The starting design was a 119-residue nanobody set against an M67 family metallopeptidase from an Acidobacteriota bacterium, which it contacted mainly through CDR3 and CDR1.

Target sequence: MGKVITIPNEINQDLIRQAEMESPKECCGLLGGNDGLVSSRYPLLNRAAIPETSYFAAPDELFRAIKLMRERGEELIAIYHSHPKTDPYPSRKDLDMAFYAQAVYLIISLKNDASARAFTIVSPKVSEVEIKII

Starting sequence: QVQLVESGGGLVQPGGSLRLSCAASGSLFKLYSFGWYRQAPGEQRESVASMTHSGSTNYADSVKGRFTISRDNAKNTVALQMNSLKPEDTAVYYCHAELVLLGGILEYWGQGTQVTVSS

The predicted pose of the binder on its target:
């Protein structure tokens, strides 16, 4: 409670666009910034074997994104992926992959109109994080 | 990039103590899992102690009760306190860090520090 992730409207639109462009595959990536305010989006290619219902980012691509995030003086604000056909809520697989209690997990859904929800996860407990668009 | 720099190794008599330190540079320190590994001449590198990002620890049976891993997130350091040292603890000790994001695994190794336990 009280935890908020703040996303500039342009970046929010970029997230939705990425999710739409990759559908029916899940998209994924990282959001960087400071003090809960997102300043950069780091999209990553989903290299999962079954990309319609899972995600995987290659280590070398992750390394480059983290390096750039560090060079910009940013911290990791959120880890994101999309649900092209399901609600913006963690699946069983998402819970199994949520290793970091302090991390924010952002899920973009295209089930109806595009929508997004954010969470902290201490498996199996899921707690919602407020998203503020500015 | 995470750079890992070990220190604190040296020569010590059996029954003595040493404290190894690993300085880690880079952002995201709080998300890394850390470990200490060791390798004696002619042997394979083995895990000695590990600590997850959430603070859970695991120890090799040969060191339980004698070694303690700890981390200081404010100083970006990981330590291995080694007590009741034995000749068989003689090895090069390596700091290891691991980060998992979106299913991808990032690993980092230090250059190592020598520990010699001898009369």
């Amino acid at each position: 409670m009280g935890k908020v992730i703040t996303i500039p409207n342009e970046i929010n639109q970029d997230l939705i666009r990425q999710a739409e462009m990759e559908s029916p595959k899940e998209c994924c990536g990282l959001l960087g910034g400071n003090d809960g305010l997102v300043s950069s989006r780091y999209p990553l290619l989903n290299r999962a074997a079954i990309p319609e219902t899972s995600y995987f980012a290659a280590p070398d691509e992750l390394f480059r994104a983290i390096k750039l995030m560090r060079e910009r003086g940013e911290e990791l604000i959120a880890i994101y992926h999309s649900h092209p056909k399901t609600d913006p809520y963690p699946s069983r697989k998402d819970l199994d992959m949520a290793f970091y209690a302090q991390a924010v997990y952002l899920i973009i859904s295209l089930k109806n109109d595009a929508s997004a929800r954010a969470f902290t996860i201490v498996s199996p407990k899921v707690s919602e994080v407020e998203i503020k668009i500015i | 990039q995470v750079q890992l720099v070990e220190s604190g190794g040296g020569l010590v008599q059996p029954g003595g103590s040493l404290r190894l330190s690993c300085a880690a540079s880079g952002s995201l320190f709080k998300l890394y899992s850390f470990g200490w590994y060791r390798q004696a001449p002619g042997e394979q590198r083995e895990s000695v102690a590990s600590m997850t990002h959430s603070g859970s620890t695991n120890y090799a049976d040969s060191v339980k009760g004698r070694f303690t891993i700890s981390r200081d997130n404010a100083k970006n350091t990981v330590a291995l306190q080694m007590n009741s040292l034995k000749p068989e603890d003689t090895a090069v000790y390596y700091c290891h860090a691991e980060l998992v994001l979106l299913g991808g695994i990032l690993e980092y190794w230090g250059q190592g520090t020598q520990v010699t336990v001898s009369s």

Residues were numbered sequentially along each chain, not by an antibody scheme. In CDR3, Leu101 and Leu102 lay against a largely hydrophobic patch around target Ile79, and the Leu102 backbone hydrogen-bonded to that of target Ala57. Binder Gln1, Leu28, Leu106 and Tyr108 lined the target helix bearing Phe63 and Ile66, while binder Leu31, His53, Leu99 and Val100 gathered around target Phe99 and Tyr100.

All structures and binding outcomes were computed rather than measured. Each variant was made from, and compared with, the best design so far, termed the template.

## Variant 1: positions 101 and 104

Binder leucine 101 was changed to lysine and glycine 104 to aspartate. The leucine had rested against target Leu62, Ile66 and Ile79, and the glycine had grazed target Phe56, Ala57 and Leu62. This variant was predicted to bind far less tightly than the template. No reliable pose emerged, plausibly because both charges would have had to shed water beside nonpolar side chains.

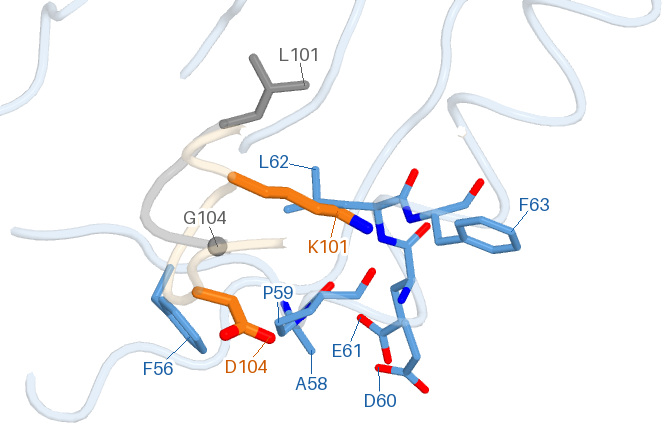
Leu101 to lysine and Gly104 to aspartate, overlaid on the template pose near target Phe56 and Leu62, with old side chains gray, new ones orange and target residues blue. Each close-up shows one of several predicted models, with close polar atoms joined by dashes; the text follows the consensus of the predictions, so the two can differ.

## Variant 2: position 27

In CDR1, serine 27, which lightly touched target Arg70, was changed to glutamate. The prediction was a large loss in affinity, and the binder could not be placed with confidence. Glutamate might have been expected to pair with the arginine, so the contacts did not explain this result.

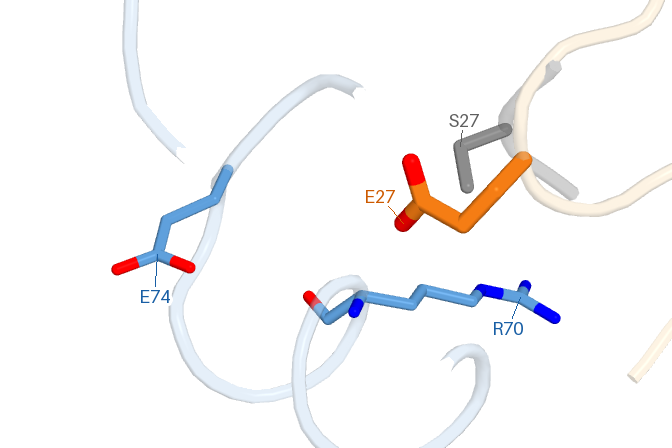
Ser27 to glutamate, overlaid on the template pose beside target Arg70 and Glu74.

## Variant 3: positions 31, 101 and 103

Binder leucine 31 was changed to phenylalanine, leucine 101 to tyrosine and glycine 103 to phenylalanine. Leu31 had contacted target Tyr100, Leu101 had occupied the hydrophobic patch, and Gly103 had skimmed target Phe56 and Met97. Predicted binding fell sharply, leaving no dependable pose. Two new rings may have crowded the CDR3 tip, although no replacement was tested alone.

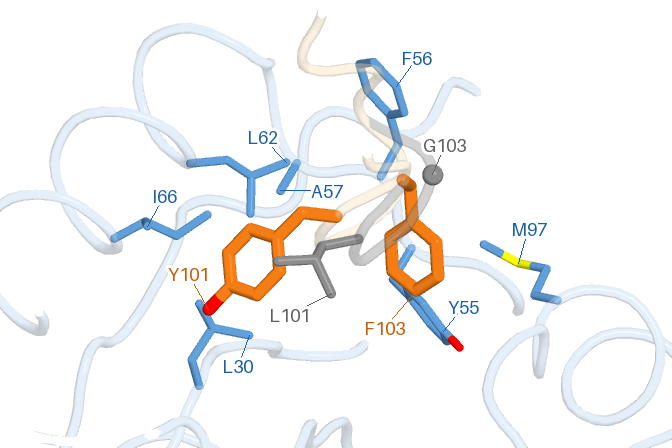
Leu101 to tyrosine and Gly103 to phenylalanine, overlaid on the template pose near target Phe56, Leu62 and Met97.

## Variant 4: positions 31, 98 and 105

The binder replacements were leucine 31 to arginine, glutamate 98 to arginine and isoleucine 105 to threonine. Leu31 had leaned on target Tyr100, Glu98 had made no lasting target contact, and Ile105 had brushed target Pro59. Against the template, these changes were predicted to leave a much poorer binder. The pose was uncertain; a lost nonpolar contact or a CDR3 unsettled by the charge reversal could have contributed.

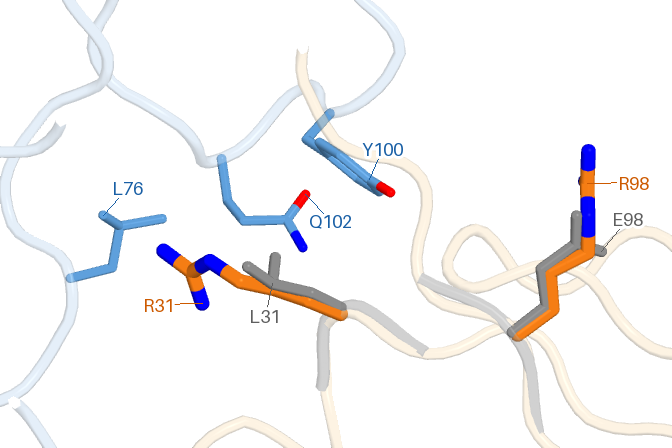
Leu31 and Glu98 to arginine, overlaid on the template pose with target Leu76, Tyr100 and Gln102.

## Variant 5: positions 26, 30 and 104

Binder glycine 26 was changed to aspartate, lysine 30 to glutamine and glycine 104 to valine. All had made only glancing target contacts: Gly26 with Arg70, Lys30 with Gln102, and Gly104 with Phe56, Ala57 and Leu62. The modelled interface became neither stronger nor weaker, and the template was retained.

Val104 settled against target Phe56, Ala57, Pro59 and Leu62, and the binder Ser25 backbone gained a hydrogen bond to target Arg70. However, binder Gln1, Leu101 and Leu102 lost their packing with target Phe63, Ile66 and Cys28, respectively, which may have cancelled the gains.

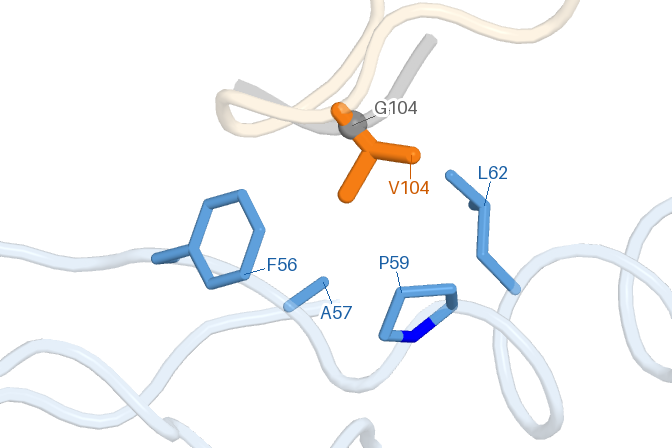
Gly104 to valine beside target Phe56, Ala57, Pro59 and Leu62.

## Variant 6: positions 101 and 104

Binder leucine 101, seated against target Leu62, Ile66 and Ile79, was changed to isoleucine, and glycine 104, near target Phe56, to tyrosine. The variant was expected to bind far less avidly than the template. No convincing pose was found. Isoleucine branches closer to the backbone and may have fitted poorly, or the tyrosine may have lacked room.

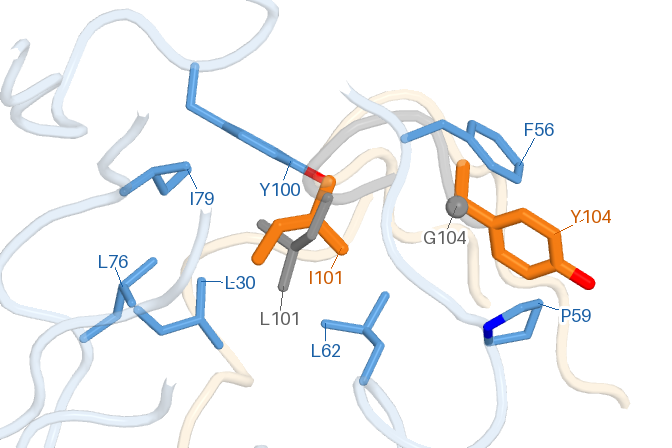
Leu101 to isoleucine and Gly104 to tyrosine near target Phe56, Leu62 and Ile79.

## Variant 7: position 104

Binder glycine 104, just within reach of target Phe56, Ala57 and Leu62, was changed to tryptophan. This variant was predicted to bind much less tightly than the template, with no trustworthy pose. Since valine had been accommodated, the likely limit was space for a large ring.

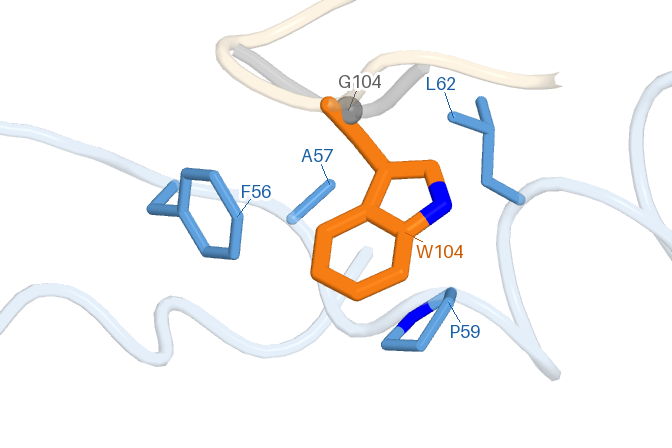
Gly104 to tryptophan beside target Phe56, Ala57, Pro59 and Leu62.

## Variant 8: position 28

In CDR1, leucine 28, which lay against target Ile66 and Leu76, was changed to tryptophan. The computation indicated a large loss in affinity and left the pose unresolved. The double ring was probably too bulky for this site beside the target helix.

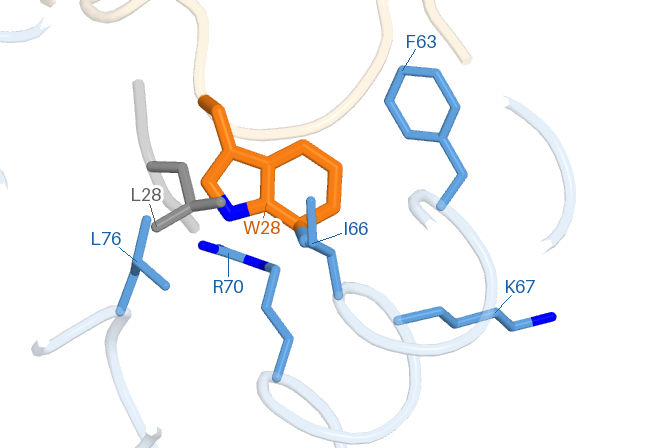
Leu28 to tryptophan near target Ile66, Arg70 and Leu76.

## Variant 9: positions 31, 53 and 106

Binder leucine 31 was changed to asparagine, histidine 53 to tryptophan and leucine 106 to methionine. Leu31 and His53 had both met target Tyr100, the histidine also hydrogen-bonding to the target Phe99 backbone, while Leu106 had covered target Pro59 and Phe63. Computed binding dropped steeply, and no pose could be trusted. Loss of that hydrogen bond or of nonpolar packing was a possible cause, but the effects were inseparable.

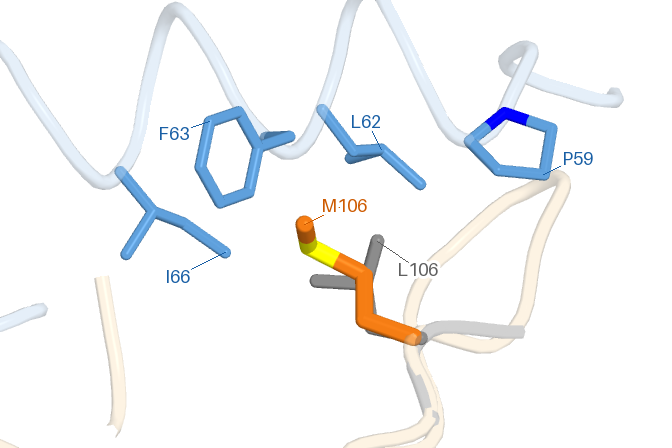
Leu106 to methionine, overlaid on the template pose near target Pro59, Leu62 and Phe63.

## Variant 10: position 104

Binder glycine 104, in faint contact with target Phe56, Ala57 and Leu62, was changed to serine. Against the template, this was predicted to give a better binder, and it was carried forward. Ser104 hydrogen-bonded to the target Ala57 backbone and nestled against target Pro59. Its small side chain apparently added an anchor without crowding the loop.

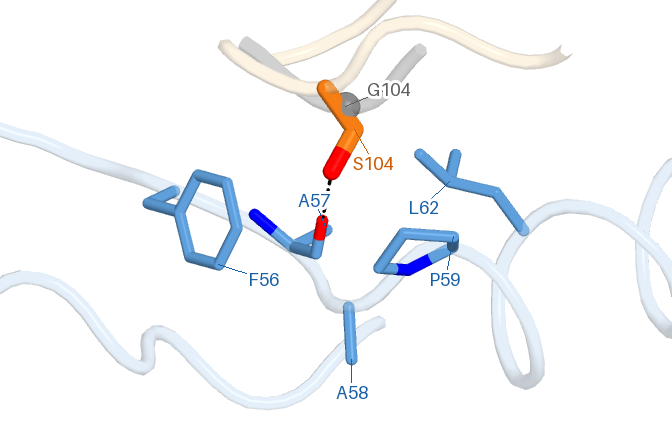
Gly104 to serine beside target Phe56, Ala57 and Pro59.

## Variant 11: positions 104 and 106

Binder serine 104 was returned to glycine and leucine 106 changed to histidine. The serine had engaged target Ala57 and Pro59, and the leucine target Leu62 and Phe63. The predicted interface became far weaker, with no reliable pose. Reversion alone would only have restored the starting design, so the size of the loss suggested that polar histidine suited the hydrophobic helix face poorly.

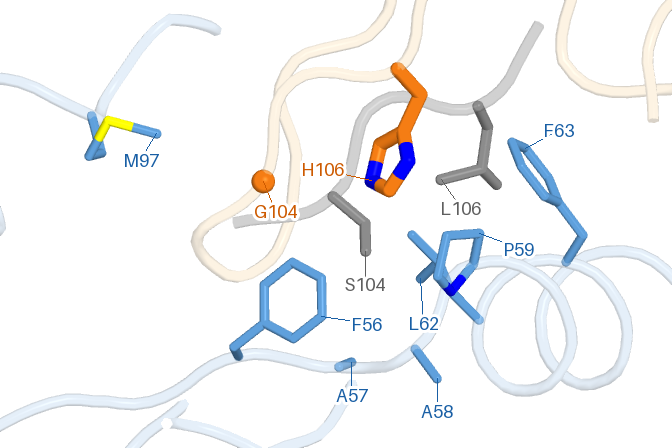
Leu106 to histidine and Ser104 to glycine near target Ala57, Leu62 and Phe63.

## Variant 12: positions 31, 100 and 102

Binder leucine 31 was changed to tyrosine, and valine 100 and leucine 102 to methionine. Leu31 had contacted target Tyr100 and Gln102; Val100, target Phe99 and Tyr100; and Leu102, target Cys28, Gly29, Leu30, Tyr55, Ala57 and Ile79. The variant was expected to bind more avidly and became the template.

Tyr31 additionally reached target Leu76 and Ala103, and Met102 target Leu44 and Leu62. Met100 reproduced the valine's contacts, and both methionines kept their backbone hydrogen bonds. The broad ring at 31 and the flexible chain at 102 may have filled more of the surface, although the gain could be assigned only to the set.

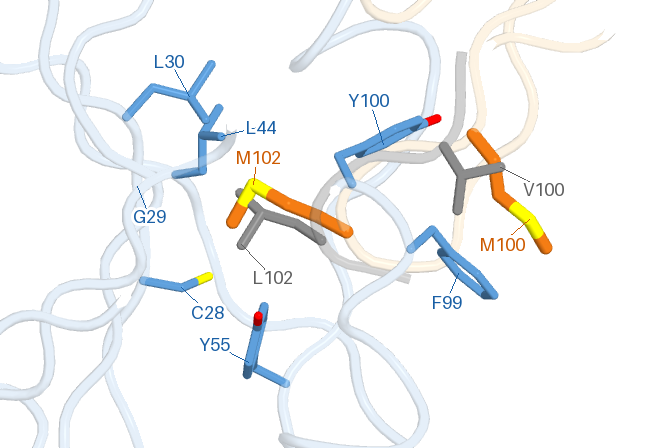
Leu102 and Val100 to methionine near target Leu30, Leu44, Phe99 and Tyr100.

## Variant 13: positions 26 and 99

Binder glycine 26, which grazed target Arg70, was changed to alanine, and leucine 99, which rested on target Tyr100, to tyrosine. This variant was predicted to bind far less tightly than the template. Ala26 made no persistent contact, Tyr99 only brushed target Ile66 and Tyr100, and binder Leu106 lost its packing with target Phe63. The ring may have displaced CDR3, though losing a flexible glycine could also have mattered.

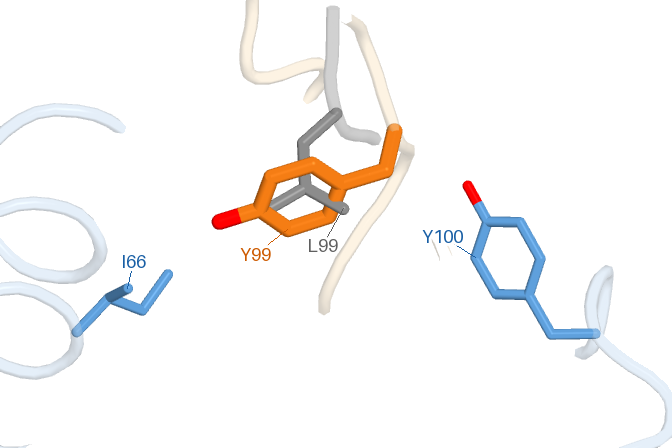
Leu99 to tyrosine near target Ile66 and Tyr100.

## Variant 14: positions 27, 99 and 101

Binder serine 27 was changed to aspartate, leucine 99 to asparagine and leucine 101 to valine. In this template, Ser27 touched target Met69 and Glu75 and hydrogen-bonded to the backbones of target Arg70 and Glu74. Leu99 met target Tyr100, and Leu101 target Leu30, Leu62 and Ile79. The prediction was a severe loss in affinity, without a credible pose. Aspartate may have been repelled by the target glutamates, while the other replacements removed hydrophobic surface.

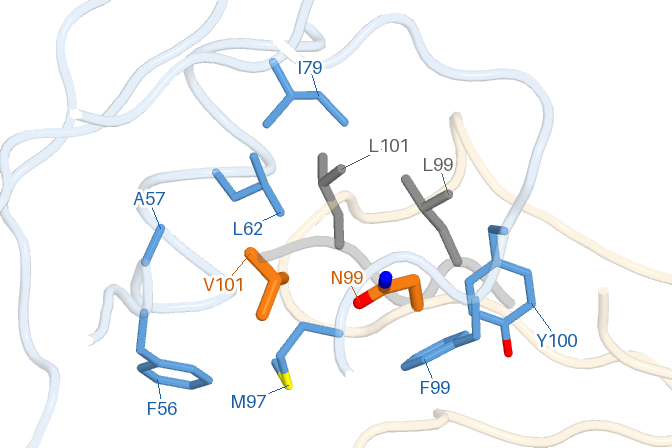
Leu101 to valine and Leu99 to asparagine near target Leu62, Ile79 and Tyr100.

## Variant 15: positions 32, 101 and 106

The binder replacements were tyrosine 32 to leucine, leucine 101 to alanine and leucine 106 to methionine. Tyr32 had lacked stable target contacts, Leu101 had filled the hydrophobic patch, and Leu106 had spanned target Pro59, Leu62 and Phe63. Modelled binding went down greatly, and the pose became uncertain. Alanine probably left a gap, but the other replacements could not be excluded as causes.

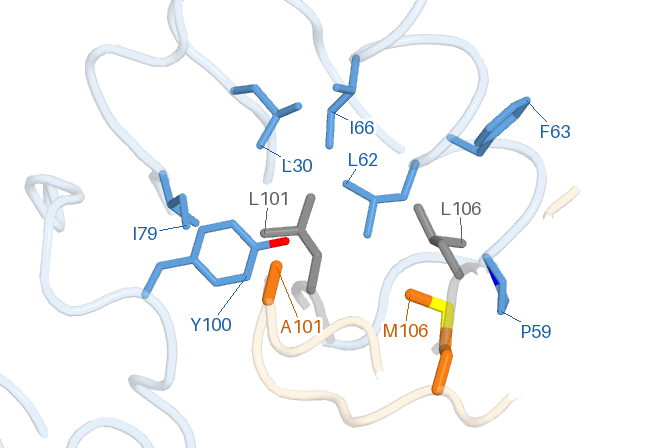
Leu101 to alanine and Leu106 to methionine near target Leu30, Leu62, Phe63 and Ile79.

## Variant 16: positions 28 and 108

Binder leucine 28, lying on target Ile66 and Leu76, was changed to phenylalanine, and tyrosine 108, lying on target Phe63, to tryptophan. Against the template, the pair was predicted to give a better binder, and both were kept. Phe28 added target Met69 and Trp108 added target Ile66, although binder Met102 lost its packing with target Leu62. Fuller coverage of the helix was the likely benefit, with phenylalanine apparently fitting at 28 where tryptophan, in an earlier template, had not.

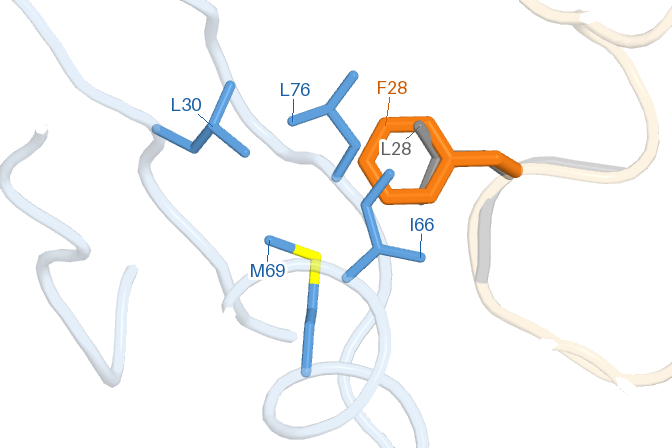
Leu28 to phenylalanine near target Ile66, Met69 and Leu76.

## The final design and the target's preferences

Variant 16 was the best design overall and was predicted, with a confidently modelled interface, to bind far better than the start. It carried Phe28, Tyr31, Met100, Met102, Ser104 and Trp108.

Final sequence: QVQLVESGGGLVQPGGSLRLSCAASGSFFKYYSFGWYRQAPGEQRESVASMTHSGSTNYADSVKGRFTISRDNAKNTVALQMNSLKPEDTAVYYCHAELMLMGSILEWWGQGTQVTVSS

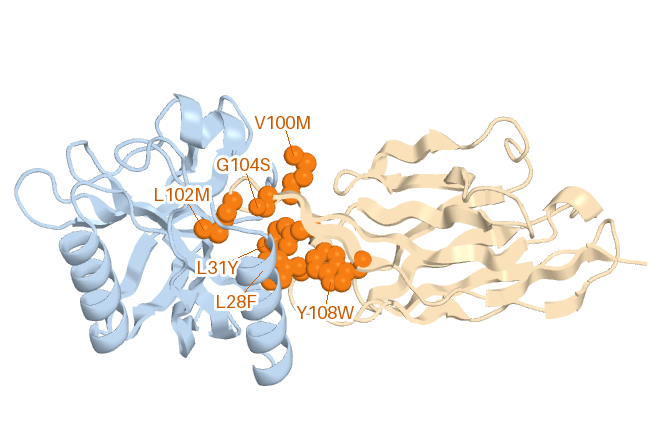
The final complex, with the target pale blue, the binder pale orange and side chains that differ from the start as orange spheres.

The predictions favored an aliphatic CDR3 core, with Leu101 and Met102 on the patch around target Leu30 and Ile79, steadied by a small hydrogen-bonding serine at 104. Along the target helix, they favored binder Leu106 with aromatic Phe28 and Trp108. Around target Phe99 and Tyr100, the preferred binder combined Tyr31, His53, Leu99 and Met100, and it kept a small, neutral serine at 27.

The predictions argued most directly against glutamate at binder position 27 and tryptophan at 28 or 104. Every variant that replaced binder Leu99, Leu101 or Leu106 also fared far worse, though always alongside other changes. Overall, the models favored preserving these leucines and the backbone hydrogen bonds while extending nonpolar contact modestly, and avoiding charge or excess bulk on the hydrophobic surface.